Designing a minibinder against a LytTR-type domain

The target is an HTH LytTR-type domain-containing protein from Paenibacillus.

Target sequence: MALLSVTKDVGGKSGITNIEIGDILMLSYSKSIDRVLVHTAETIYYTIGTLTFWNEVLNNSGHNFSLVDRSNSLNLDKVVILDPTFKVAYFESNITPKSKRCIIAGYRFNEVKKSLNLINPGISIQEGY

Starting binder, the first baseline: MSLRDRYAQKVDRNFPDNSRHRLLGWIFVDAVVDAGGSSRALRYEARRFTRRYPKYAGVVDRLVEILQ

Folding the sequences together gives this model.
């Protein structure tokens, strides 16, 4: 069980919260608040730094994250559906307007799909369901 | 009701029979709302989506009409 120390708010006023790294769906970077957003199924947490730094840290800690564009790092182990038309990853099978989604850069898509097939062979590669 | 919810409902109502167009609409709504939800954000994201999904340029044009 591997934990990551994050905050529940941008300013850190709630203090430290420890989350399981295996629960992280994706990381994103927000320029406006200068924070890395740590996305889980339940909520978003915050940490400082860069996506490149956290991507290296998590991968050197035995996890499978991919920098899928300049603003997103995707946990390849958590993907359920990959949509090749819109180049989006989903983390659940019943997609609604509120479903968490990860945008993948067009030039990265084929590499990301290849990595997913190797690491997470059970994913559905389909048109967004 | 949030702006995101209102926009998502407009997408649902205007694309009742085409789930792929509706899904693109949901992705587009997220982008517009995340960019601030203004008329400027709407037009900016429309250009980006047309470049990213050129086969869906007509759908993007319709999305702009629905949301402006």
């Amino acid at each position: 069980m591997a934990l990551l120390s994050v905050t529940k708010d941008v300013g850190g006023k709630s203090g430290i919260t420890n989350i399981e790294i295996g629960d992280i769906l994706m990381l994103s970077y927000s320029k406006s608040i200068d924070r890395v957003l740590v996305h889980t199924a339940e909520t978003i947490y915050y940490t400082i730094g860069t996506l490149t730094f956290w991507n290296e840290v998590l991968n050197n800690s035995g996890h499978n994250f991919s920098l899928v564009d300049r603003s997103n790092s995707l946990n390849l182990d958590k993907v359920v559906i990959l949509d090749p038309t819109f180049k989006v990853a989903y983390f659940e099978s019943n997609i609604t307007p509120k479903s968490k989604r990860c945008i993948i850069a067009g030039y990265r898509f084929n590499e990301v799909k290849k990595s997913l097939n190797l690491i997470n062979p059970g994913i559905s590669i389909q048109e967004g369901y | 009701m949030s702006l995101r919810d209102r926009y998502a409902q407009k997408v649902d109502r205007n694309f009742p029979d085409n789930s792929r167009h509706r899904l693109l609409g949901w992705i587009f709504v997220d982008a517009v709302v995340d960019a601030g939800g203004s008329s400027r954000a709407l037009r900016y994201e429309a250009r980006r989506f047309t470049r990213r999904y050129p086969k869906y340029a007509g759908v993007v044009d319709r999305l702009v009409e629905i949301l402006q």

All structures and binding outcomes here come from computation, not from measurement.

Is complex formation favoured or disfavoured by D5E + R20Q + S38D + R52D?

Result: Strongly disfavoured, the prediction says. In the baseline, binder Arg20 forms salt bridges with target Asp83 and Glu127, and Arg52 hydrogen-bonds to the backbone of target Ile104. Binder Asp5 only grazes the target and Ser38 has no lasting contact. The candidate cannot be placed reliably, so the cause stays unresolved.

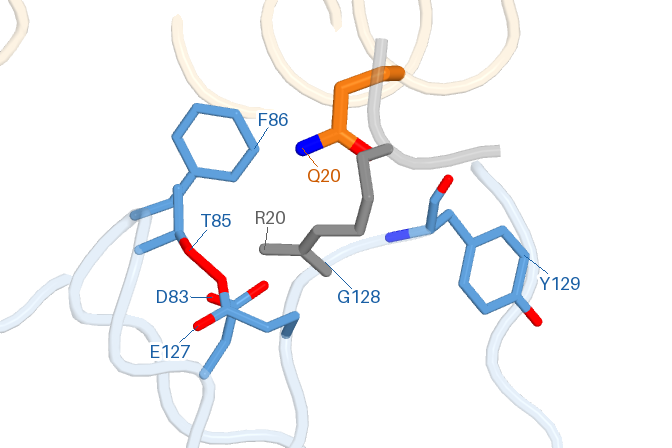
R20Q near target Asp83, Phe86 and Glu127, with the old side chain gray, the new one orange and target residues blue. Here and below, any dashes link polar atoms that lie close in one sampled model; the text counts only contacts that most of the models share.

Does R20Q alone gain or lose affinity for the target?

Result: It gains predicted affinity and becomes the baseline. Gln20, on binder helix 2, still rests against target Phe86 but gives up arginine's salt bridges and its contacts with Glu127. Elsewhere, binder Ala8 meets target Pro97. The charge pairs are evidently dispensable, perhaps because exposed salt bridges barely repay the cost of shedding water.

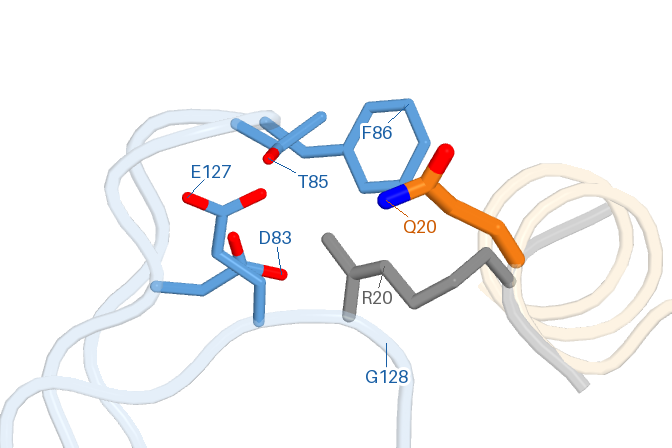
R20Q beside target Asp83, Phe86 and Glu127.

What is the verdict on S19L + L23I + I27L + E45W?

Result: Unfavourable, with much weaker predicted binding. Binder Leu19 and Ile23 reach target Ile95, and Leu27 adds target Val88 and Arg101, while Trp45 finds no partner. However, binder Tyr53 loses its hydrogen bond to the target's Phe86 backbone, and binder Arg52 approaches the like-charged target Lys87. These shifts may outweigh the added packing.

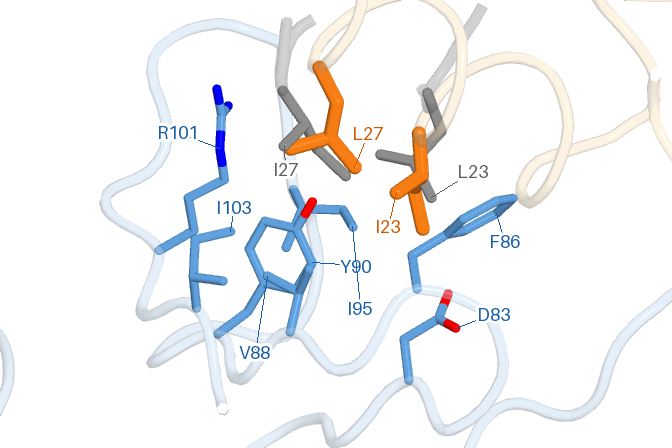
L23I and I27L with target Phe86, Val88, Ile95 and Arg101.

Does I27V favour or disfavour the complex?

Result: It disfavours it in the model. Ile27, on binder helix 2, lies against target Phe86, whereas Val27 touches Val88, Arg101 and Ile103 instead. Valine is one carbon smaller and may be unable to reach these residues and the Phe86 ring together.

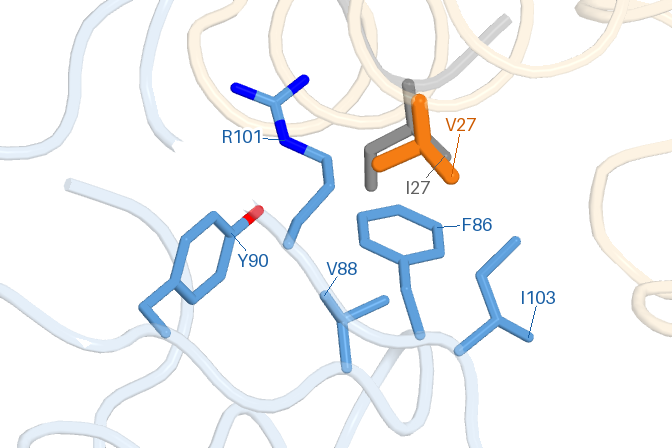
I27V among target Phe86, Val88, Arg101 and Ile103.

Compared with the baseline, does S19I + D30G + Y53F + Y56F gain or lose affinity?

Result: It loses a great deal of predicted affinity. Binder Ile19 leans more firmly on target Tyr129, but Gly30 cannot form aspartate's salt bridge with target Arg101. Both new phenylalanines keep target Phe86, yet Phe53 lacks the hydroxyl that bonds to its backbone and Phe56 leaves Thr85. The polar losses are plausible causes, though none is isolated.

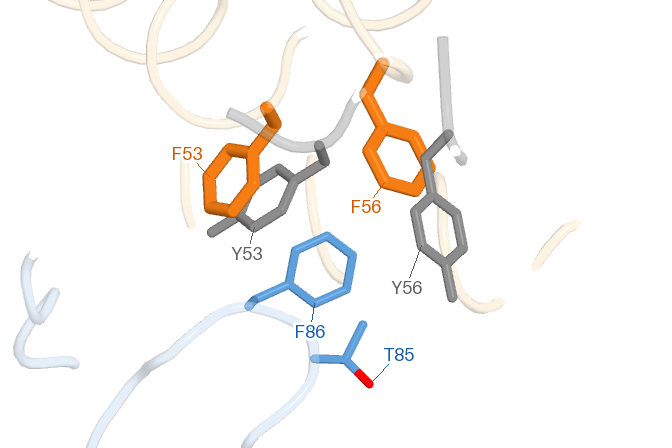
Y53F and Y56F next to target Thr85 and Phe86.

How does D5Q + L23H + L24F + Y53V fare?

Result: Badly, with binding predicted to be far weaker. Binder His23 gains a hydrogen bond to target Tyr90, Phe24 retains target Phe86, and Gln5 makes no stable contact. Val53, in a binder loop, loses both the packing and the hydrogen bond that tyrosine makes with Phe86. This may matter, although the other mutations could contribute.

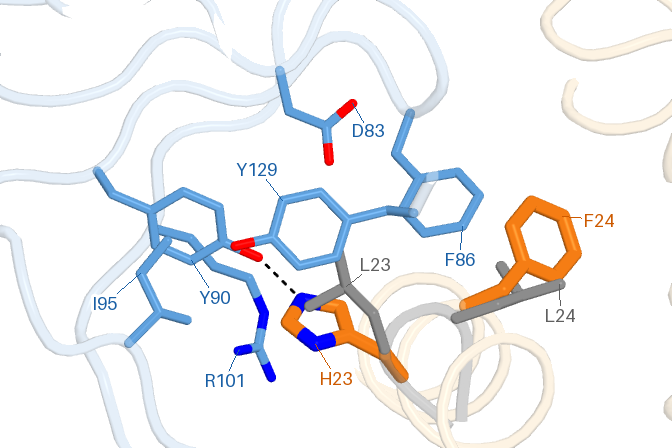
L23H and L24F near target Phe86, Tyr90 and Tyr129.

Is complex formation helped or hindered by A8Y?

Result: Helped, by the computation, and the mutation is carried forward. Ala8, on binder helix 1, simply touches target Pro97. Tyr8 keeps that contact and adds a hydrogen bond to the proline's backbone. Aromatic rings sit well against proline, and the hydroxyl probably helps fix this edge of the interface.

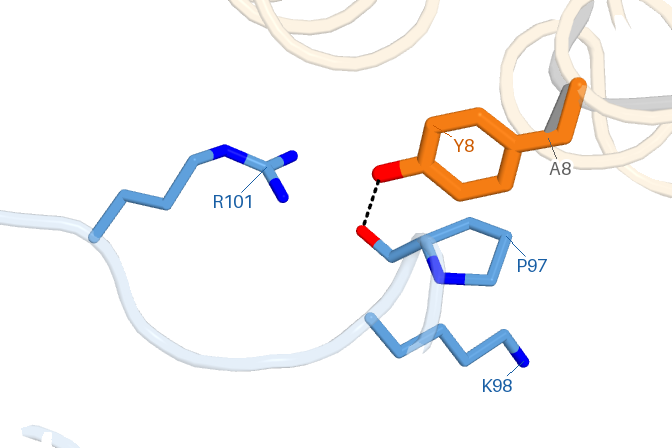
A8Y beside target Pro97, Lys98 and Arg101.

Does affinity rise or fall with S19E + I27L + Y44R + F49M?

Result: Predicted affinity rises, and all four mutations enter the baseline. Binder Leu27 keeps target Phe86 and Arg101 while adding Val88 and Ile103, and binder Tyr8 gains a hydrogen bond to Arg101. Glu19 stays on target Tyr129, and positions 44 and 49 remain out of contact. Leucine's reach is an attractive explanation, but I27L also appears in an earlier unsuccessful candidate and is not isolated here.

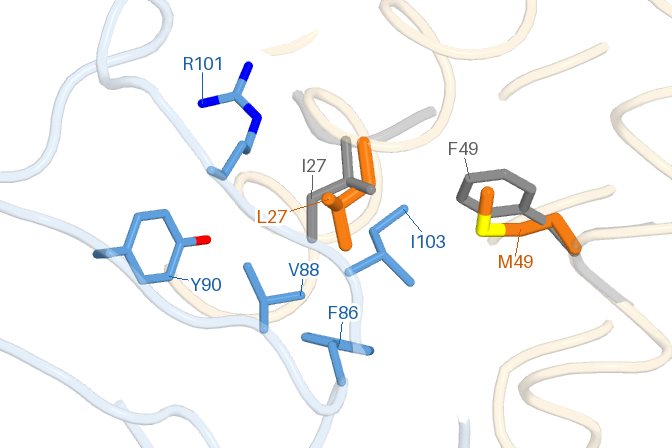
I27L and F49M with target Phe86, Val88, Arg101 and Ile103.

What is the verdict on Y8W + Q20K + L23I + W26Y?

Result: Unfavourable, as modelled binding drops sharply. Binder Trp8 still packs against target Pro97 but lacks tyrosine's hydrogen bonds. Tyr26 trades target Thr96 for Arg101, and the baseline's salt bridge between binder Asp5 and target Lys98 disappears. Lys20 and Ile23 both keep target Phe86, so the damage may lie around Pro97.

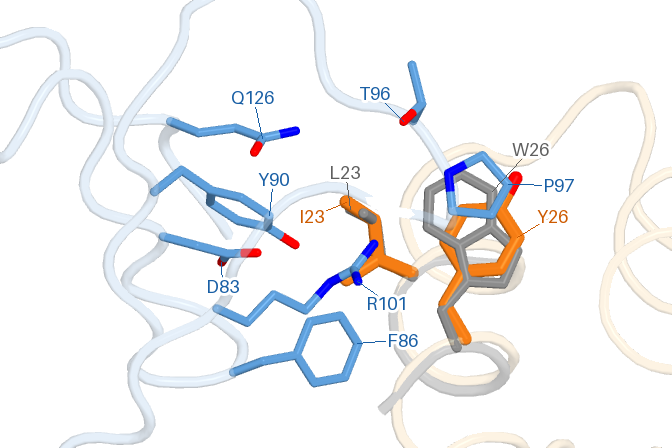
L23I and W26Y near target Phe86, Thr96, Pro97 and Arg101.

Is the complex favoured or disfavoured by D30E?

Result: Heavily disfavoured in the prediction. Asp30, on binder helix 2, pairs with target Arg101, whereas Glu30 only brushes it. Binder Tyr8 also loses its hydrogen bond to Arg101, and Leu27 loses target Ile103. The charge is unchanged, so the extra methylene probably misplaces the carboxylate and unsettles its neighbours.

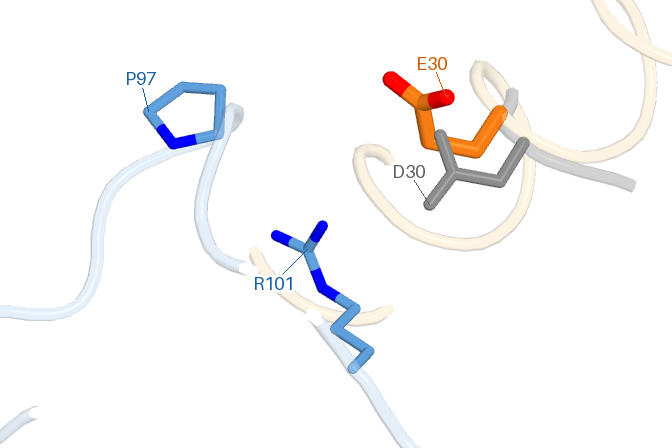
D30E facing target Pro97 and Arg101.

Does the Y8L + D12M + R52F + Y56L candidate gain or lose affinity?

Result: It is predicted to lose a large amount. Leucine and phenylalanine lack the side-chain groups for the hydrogen bonds of binder Tyr8 and Arg52. Leu56 also removes a ring from beside target Thr85 and Phe86, while the replaced Asp12 hardly meets the target. No dependable pose emerges, so these remain only possible causes.

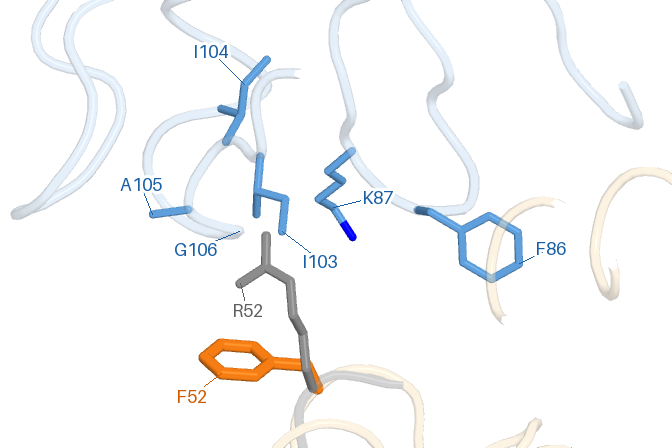
R52F laid onto the baseline's pose, near target Lys87, Ile103 and Ile104.

What should we make of Q20E + W26Y + R52K + Y53A?

Result: It is unfavourable, with far weaker computed binding. The model settles on no clear arrangement. Judging from the baseline, Ala53 removes the binder tyrosine that grips target Phe86, Tyr26 shrinks the ring beside target Pro97, and Glu20 may put negative charge near target Asp83. Lys52 may not replace arginine's hydrogen bond.

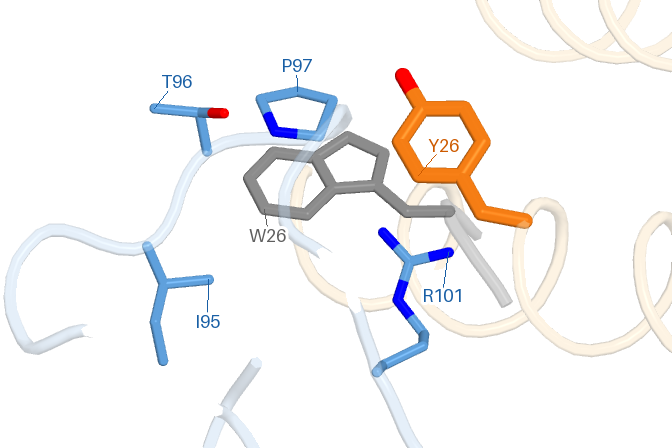
W26Y beside target Thr96, Pro97 and Arg101.

Does Y56H favour or disfavour complex formation?

Result: Neither; predicted formation is about the same, and the baseline keeps Tyr56. In this binder loop, histidine holds on to target Phe86 but lets go of Thr85. A smaller ring appears sufficient, which suggests the Thr85 contact adds little.

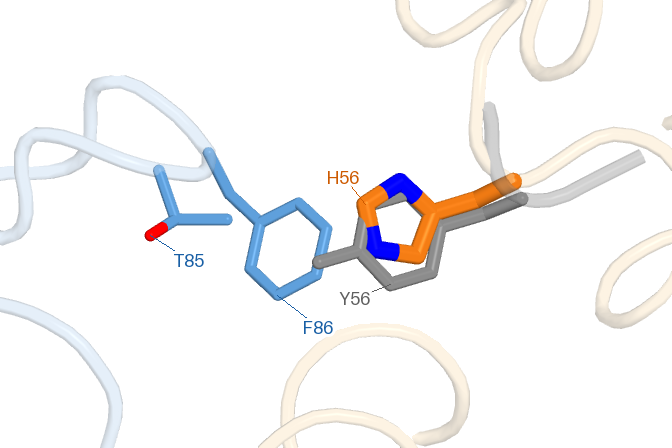
Y56H next to target Thr85 and Phe86.

Is affinity gained or lost with E19Q + L27Y + R52K + Y56L?

Result: Much of the predicted affinity is lost. Binder Gln19 and Tyr27 make new hydrogen bonds to target Gln126 and Tyr90, respectively, and Leu56 keeps target Phe86. But Tyr27 leaves target Val88 and Ile103, Lys52 disengages, and binder Tyr8 and Tyr53 lose their hydrogen bonds. The bulkier residue at 27 may displace the binder, though this candidate cannot establish that.

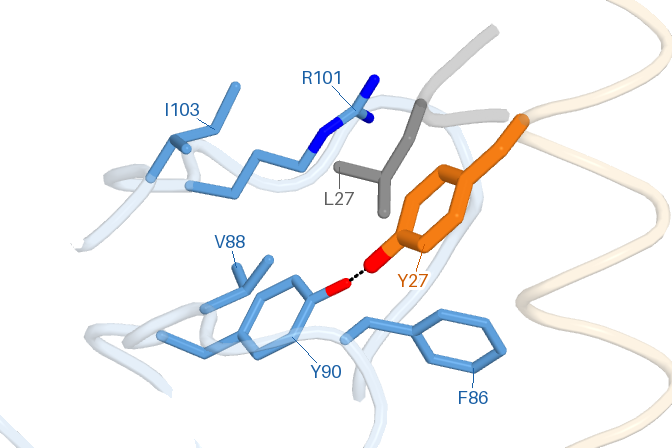
L27Y among target Phe86, Val88, Tyr90 and Ile103.

What is the verdict on L23W?

Result: Unfavourable, with weaker predicted binding. Leu23, on binder helix 2, sits against target Phe86. Trp23 instead reaches Asp83, Tyr90, Ile95 and Gly128. As with I27V, wider contact does not seem to compensate for leaving Phe86.

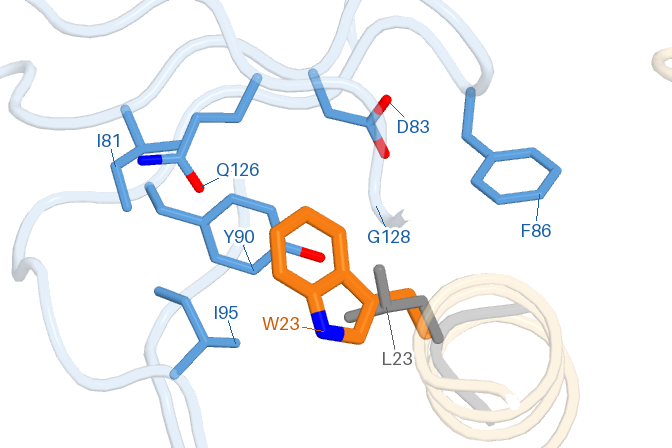
L23W with target Asp83, Phe86, Tyr90 and Ile95.

Is complex formation favoured or disfavoured by D5G + E19M + L24Y + L27Y?

Result: Strongly disfavoured, according to the model. Gly5 removes the binder's partner for target Lys98, Met19 changes the residue against target Tyr129, and two tyrosines replace leucines beside target Phe86. Crowding is conceivable, but the pose is too uncertain to show it.

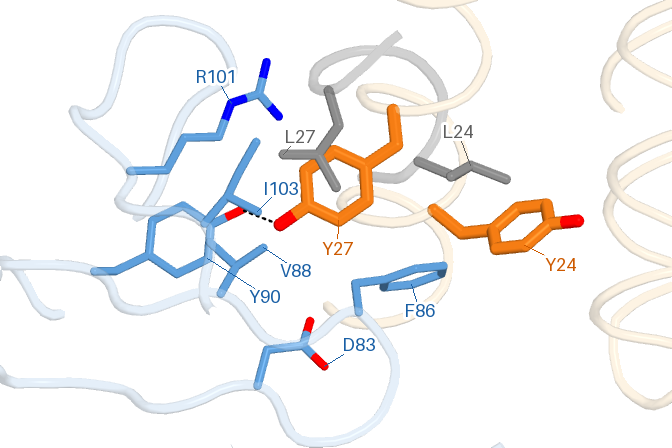
L27Y and L24Y near target Phe86, Val88 and Tyr90.

The best design carries A8Y + S19E + R20Q + I27L + Y44R + F49M. It is predicted to bind far better than the starting binder, with a confidently modelled interface.

Final sequence: MSLRDRYYQKVDRNFPDNEQHRLLGWLFVDAVVDAGGSSRALRREARRMTRRYPKYAGVVDRLVEILQ

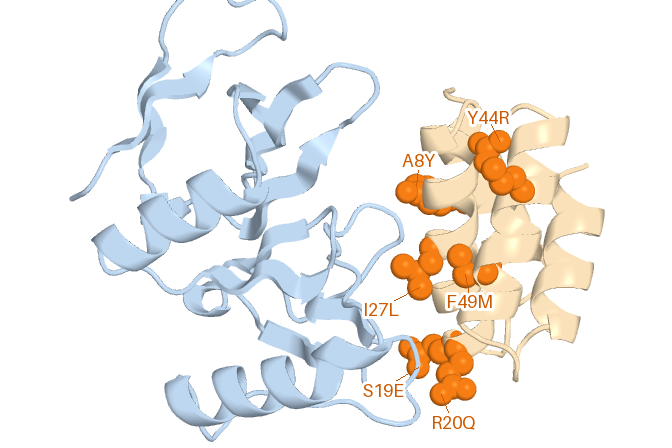
The final complex, with the target pale blue, the binder pale orange and side chains that differ from the start as orange spheres.

The predictions favour a binder that surrounds target Phe86, using leucines at 23, 24 and 27, glutamine rather than arginine at 20, and rings at 53 and 56. Leu27 also extends to target Val88, Arg101 and Ile103. Tyr53 adds a backbone hydrogen bond, while position 56 accepts histidine as well as tyrosine.

Around target Pro97 and Arg101, they favour binder Tyr8 for packing and hydrogen bonding, and the short acid Asp30 for the salt bridge. The best design also keeps Trp26 on target Thr96 and Pro97, Asp5 paired with Lys98, Glu19 on Tyr129 and Arg52 bonded to the Ile104 backbone, although none of these is tested alone.

They argue against lengthening Asp30, shrinking position 27 to valine or enlarging position 23 to tryptophan. New contacts elsewhere appear to be a poor trade for a looser hold on target Phe86 or Arg101.